User: The site I want to bind on this target is awkward. It is a loop and helix start rich in small and polar residues, Asn14, Gly15, Ser18 and Thr19, with two cysteines, Cys13 and Cys16, that in this family typically hold a metal ion. Around it lie charges of both signs: Glu23, Glu61 and Glu63 against Lys37. A binder has few greasy pockets to fill and many polar groups to satisfy. The target is a heavy-metal-associated domain-containing protein from Chloroflexota.
Target sequence: MESKTFKVPNMTCNGCVSTVRSEIEQLAGIVNVDINKPAQLVTVEWNTPASWDLIEKALIEIEYAPEEA
The starting binder is a 78-residue minibinder that presents two helices to the site.
Starting binder sequence: SRLRREIAIVEIKLAITRRIRGGIEEKLFELENREPKSERDEREKDREIERLMRKHEKVLTIQKTLKRILRILKILLA

Expert: One caution applies throughout: the structures and the effects on binding are all computed, and however plausible they look, none has been measured.

User: Start with binder residue 25 in helix 1. What does E25R do, swapping a negative side chain for a longer, positive one?

Expert: It is predicted to weaken binding greatly, so the starting design remains the current lead. There, Glu25 packs against the target's Cys16 and Tyr64 and hydrogen-bonds to Thr19 and Tyr64. With Arg25 the model finds no reliable placement for the binder. Reversing the charge probably removes a partner that these polar contacts need.

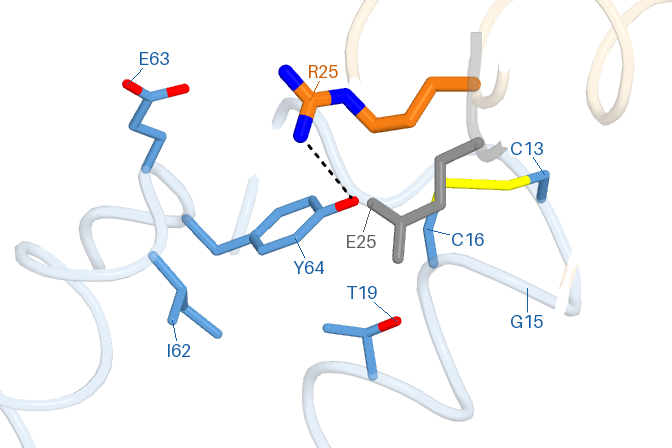
Close-up of E25R, with the old side chain in gray, the new one in orange and target residues including Cys16, Thr19 and Tyr64 in blue. Dashes in these pictures mark polar contacts in a single prediction; the description keeps to bonds found in a majority of the models.

User: One turn earlier in helix 1 is Arg21. What about R21Y, which trades a flexible charged chain for a rigid aromatic ring?

Expert: This mutant is also predicted to destabilize the complex severely, and it is not kept. Arg21 packs on the target's Thr19 and hydrogen-bonds to the backbone of Ile62. With Tyr21, no dependable pose emerges. A plausible reading is that a bulky ring fits poorly where a slender, flexible chain lay.

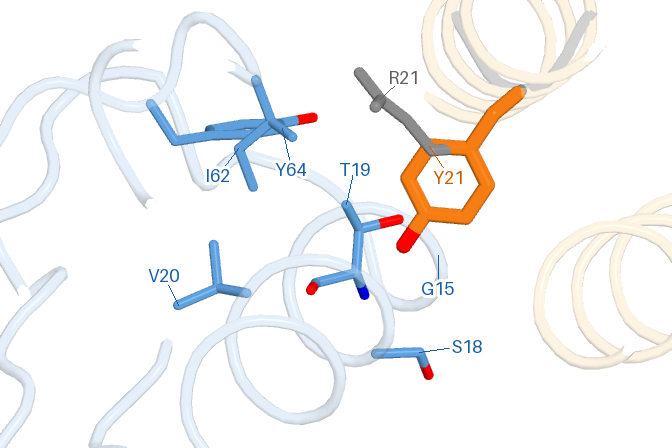
Close-up of R21Y, the mutant laid onto the earlier design's pose, with target residues Thr19 and Ile62 among those drawn.

User: Next, two mutations at once: E32Y in helix 1 + H56N in helix 2. One replaces an acid with an aromatic; the other shortens a polar side chain.

Expert: Together they are predicted to weaken binding by a large margin, leaving the current lead in place. Glu32 packs on Cys13, hydrogen-bonds to the backbone of Asn14 and forms a salt bridge with Lys37. His56 packs on Gly15, hydrogen-bonds to its backbone and also bonds to Thr19. The double mutant has no trustworthy pose. Tyr32 cannot supply the negative charge facing Lys37, which may contribute, but the two mutations cannot be separated.

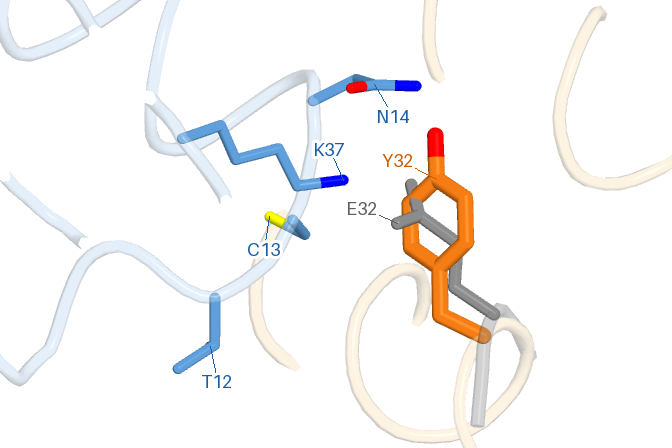
Close-up of E32Y from the double mutant, laid onto the earlier design's pose, with target residues Cys13, Asn14 and Lys37 among those drawn.

User: Gly22, also in helix 1, has no side chain to offer. What happens with G22R?

Expert: G22R is predicted to strengthen binding, and it becomes part of the current lead. Gly22 makes no steady contact with the target, whereas Arg22 packs on Glu63 and forms a salt bridge with it. Lys64 of the binder loses its packing on Gln26. The likely gain is a positive charge placed near a negative one.

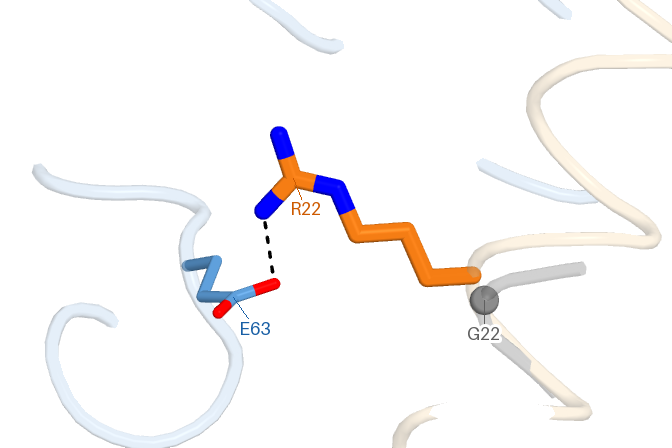
Close-up of G22R beside target residue Glu63.

User: With Arg22 in place, return to position 21. Does R21Q, polar but uncharged and shorter, behave differently from the tyrosine?

Expert: It does: binding is predicted to stay about the same, so the mutation is not adopted. Gln21 only grazes Thr19 and gives up Arg21's hydrogen bond to the backbone of Ile62, while neighbouring Arg22 stops packing on Glu63. The contacts alone would suggest a loss, so they do not explain the even result. At least the charge at position 21 appears dispensable.

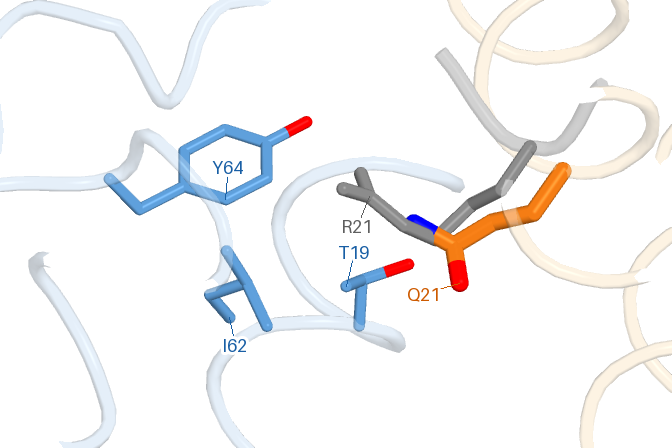
Close-up of R21Q, with target residues Thr19, Ile62 and Tyr64.

User: Now helix 2, with M53K + L60D. Both replace a hydrophobic side chain with a charged one.

Expert: The pair is predicted to destabilize the complex heavily, and the current lead stands. Met53 packs on Asn14 and Gly15, and Leu60 on Ser18. Neither new side chain settles into a credible position. Burying charge without a partner is a likely cost, though which mutation does more harm is unknown.

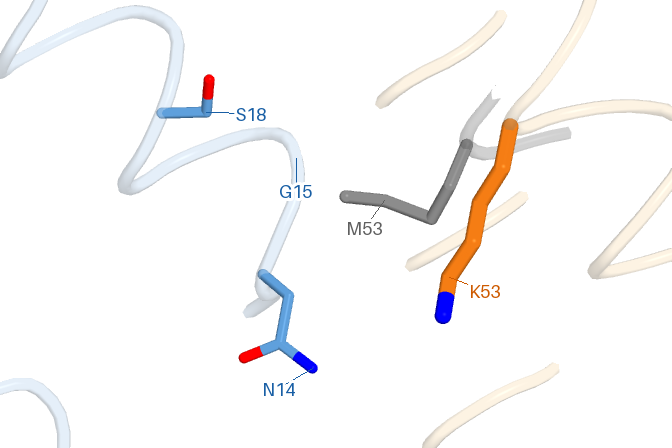
Close-up of M53K from the double mutant, with target residues Asn14, Gly15 and Ser18.

User: Phe29 is in helix 1, near the cysteine loop. What does F29E do, replacing a large aromatic with an acid?

Expert: F29E is predicted to strengthen binding, and it joins G22R in the current lead. Phe29 packs on Thr12; Glu29 instead packs on Cys13 and Cys16. A smaller, polar side chain may simply suit this polar loop better than a greasy ring.

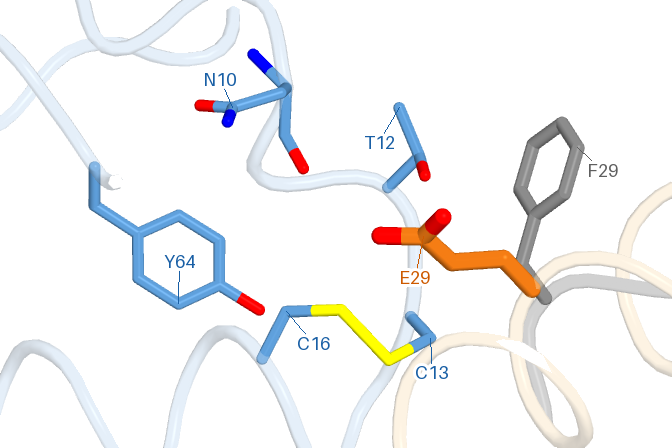
Close-up of F29E, with target residues Thr12, Cys13 and Cys16 among those drawn.

User: On that background, consider L60Q alone. It keeps roughly the size of leucine but adds polarity.

Expert: The prediction is essentially level, so Leu60 stays for now. Leu60 packs on Ser18 and Thr19, while Gln60 hydrogen-bonds to Ser18. Glu25 also gains packing on Gly15. One polar contact seems to make up for the lost packing.

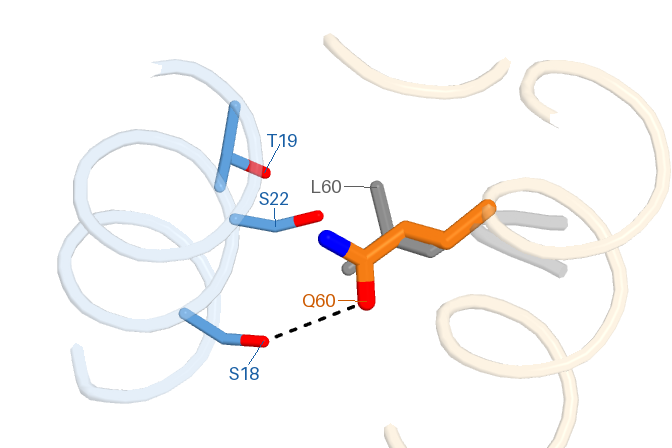
Close-up of L60Q, with target residues Ser18, Thr19 and Ser22.

User: And R21Q again, now that Glu29 is present?

Expert: Once more, no real change in binding is predicted, and the current lead keeps Arg21. Arg21 packs on Thr19 and Ile62 and hydrogen-bonds to the backbone of Ile62; Gln21 touches Thr19 only lightly. Elsewhere, Arg18 gains a salt bridge with Glu23, but Glu29 loses its packing on both cysteines. These gains and losses may offset each other.

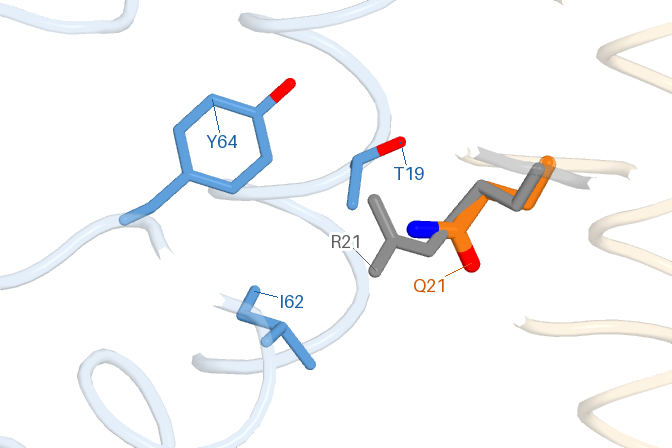
Close-up of R21Q in the design carrying Glu29, with target residues Thr19, Ile62 and Tyr64.

User: Take E25D + K67S. The first keeps the acid but shortens it; the second, in helix 2, removes a positive charge.

Expert: This double mutant is predicted to weaken binding drastically and is dropped. Glu25 packs on Cys16, Thr19 and Tyr64 and hydrogen-bonds to the last two. Lys67 forms a salt bridge with Glu23 and hydrogen-bonds to Gln26. After the change, the modelled pose cannot be trusted. Asp25 may be too short and Ser67 has no charge for Glu23, but the blame cannot be divided.

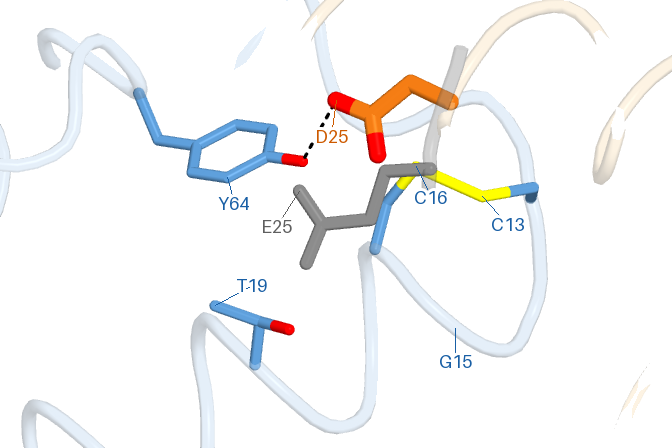
Close-up of E25D from the double mutant, with target residues Cys16, Thr19 and Tyr64 among those drawn.

User: What if residue 25 becomes aromatic instead, with E25Y? Tyr64 of the target is aromatic too.

Expert: E25Y is predicted to destabilize the complex by a wide margin, so Glu25 remains. Tyr25 does pack on Tyr64, but its contacts with Cys16 and Thr19 and both hydrogen bonds disappear. The binder shifts, and Arg21, Glu29 and Met53 lose packing on Thr19, Cys13 and Asn14 respectively. One aromatic contact apparently cannot repay the lost polar network.

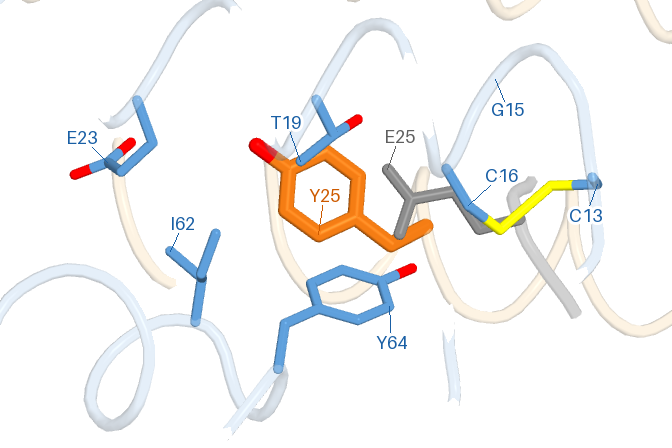
Close-up of E25Y, with target residues Cys16, Thr19 and Tyr64 among those drawn.

User: Back to helix 2 for L60W, a much larger hydrophobic side chain. Does it help?

Expert: No; it is predicted to weaken binding strongly, and Leu60 is retained. Trp60 reaches Thr19, Glu23 and Ile62, giving up Leu60's packing on Ser18. Meanwhile Glu29 loses both cysteines and Met53 loses Asn14. The bulk of tryptophan probably pushes neighbouring contacts apart.

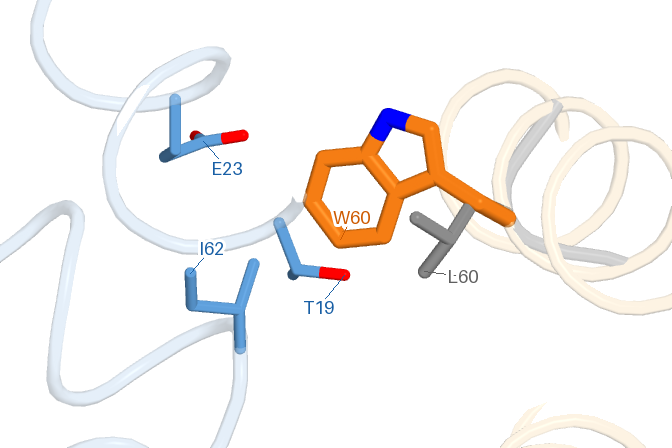
Close-up of L60W, the old binder laid onto the new pose, with target residues Thr19, Glu23 and Ile62.

User: Now combine two mutations already seen singly, R21Q + L60Q.

Expert: The combination is predicted to strengthen binding, and both mutations enter the current lead. Gln21 now hydrogen-bonds to Thr19, and Gln60 bonds to Ser18 and to its backbone. Arg18 takes up a hydrogen bond to the backbone of Ile62, the group Arg21 used to engage. Since each mutation alone is about neutral, the benefit belongs to the pair, perhaps because the polar contacts support one another.

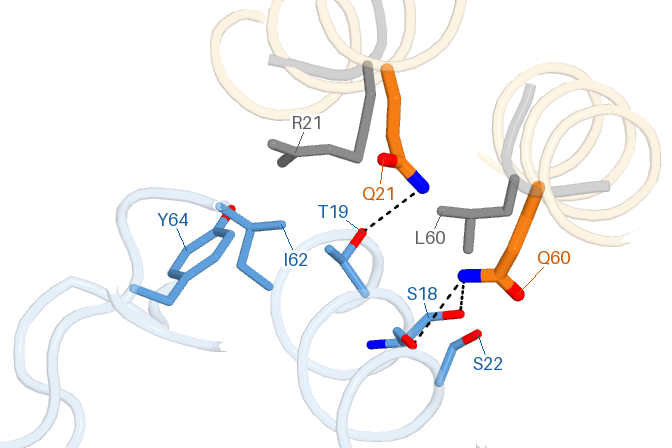
Close-up of R21Q and L60Q together, with target residues Ser18, Thr19 and Ile62 among those drawn.

User: Does the type of positive charge at position 22 matter? Try R22K.

Expert: Hardly: binding is predicted to be about unchanged, and Arg22 stays. Arg22 brushes Glu63 only lightly in this lead, while Lys22 forms a salt bridge with it. Glu29 gains a hydrogen bond to Thr12 but loses its packing on both cysteines, and Gln60 gains packing on Ser22. Either residue keeps a positive charge near Glu63, which may be why they are so close.

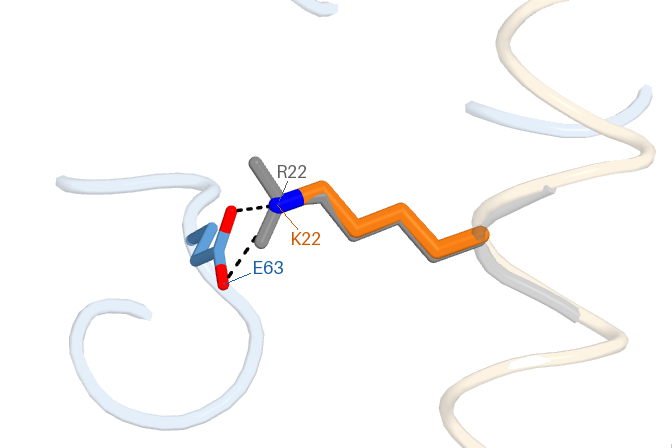
Close-up of R22K beside target residue Glu63.

User: Next is L28F + Q60M, which enlarges a hydrophobic side chain in helix 1 and makes residue 60 hydrophobic again.

Expert: Together they are predicted to weaken binding greatly, so the current lead is unchanged. Leu28 packs on Cys13, and Gln60 hydrogen-bonds to Ser18 and its backbone. In the mutant, neither replacement has a reliable position. Met60 cannot replace those side-chain hydrogen bonds, and Phe28 may be too bulky, but the pair leaves their shares unresolved.

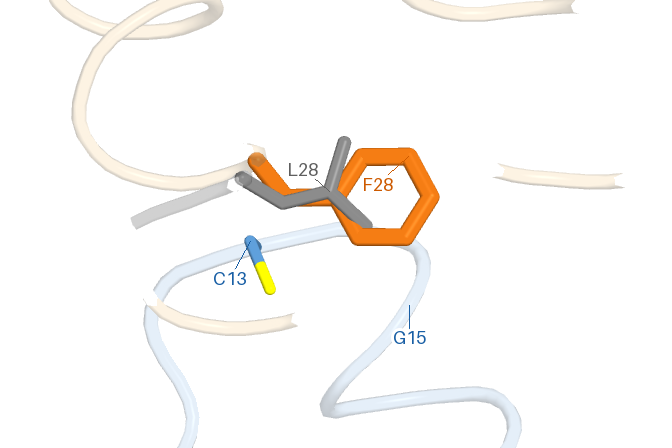
Close-up of L28F from the double mutant, with target residues Cys13 and Gly15.

User: And E29F, which puts the original phenylalanine back into the improved design?

Expert: It is predicted to weaken binding, plainly though not drastically, and Glu29 is kept. Phe29 returns to Thr12 and leaves Cys13 and Cys16. Asn33 loses its hydrogen bond to the backbone of Thr12, although Glu25 gains packing on Cys13 and Gly15. This mirrors F29E and again suggests that a polar side chain suits this spot better.

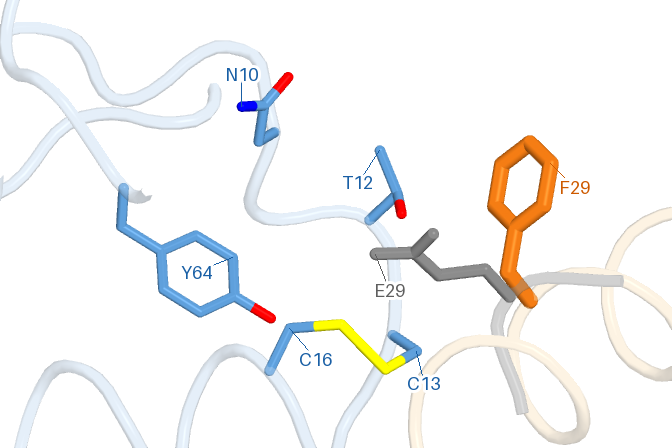
Close-up of E29F, with target residues Thr12, Cys13 and Cys16 among those drawn.

User: Which design is best overall, then?

Expert: The one carrying R21Q, G22R, F29E and L60Q. It is predicted to bind far more strongly than the starting design, with a confidently modelled interface.
Final binder sequence: SRLRREIAIVEIKLAITRRIQRGIEEKLEELENREPKSERDEREKDREIERLMRKHEKVQTIQKTLKRILRILKILLA

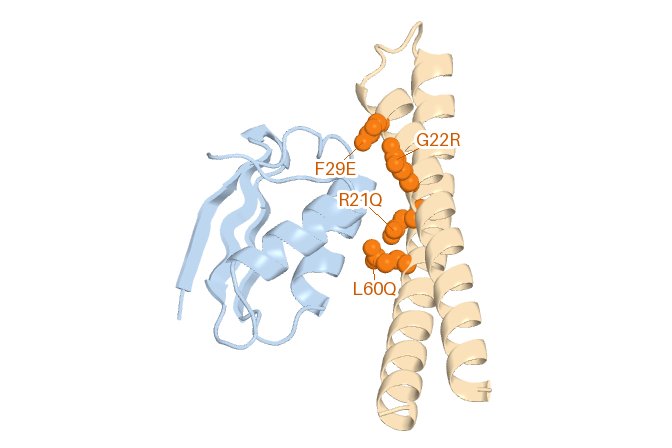
The whole final complex, with the target in pale blue, the binder in pale orange and the side chains that differ from the start as orange spheres.

User: What does this target want from a binder?

Expert: The predictions favor a polar, closely fitted surface over a greasy one. Position 25 is the clearest anchor: keep glutamate, which serves Cys16, Thr19 and Tyr64, and avoid arginine or tyrosine. Aspartate also looks risky, though it was tested only alongside K67S. Position 29 prefers glutamate to phenylalanine beside the cysteines. Position 22 favors a positive charge near Glu63, lysine or arginine alike, even if the contact is light in the final model.

Positions 21 and 60 favor glutamine as a pair; tyrosine at 21 and tryptophan at 60 are best avoided. Glu32 facing Lys37, His56 at Gly15 and Thr19, Met53 against Asn14 and Gly15, Leu28 on Cys13 and Lys67 facing Glu23 all look worth keeping, but more tentatively, because they were changed only in pairs. In short, the predictions favor matching each charge, meeting the small polar residues with side chains that can hydrogen-bond, and being wary of added bulk.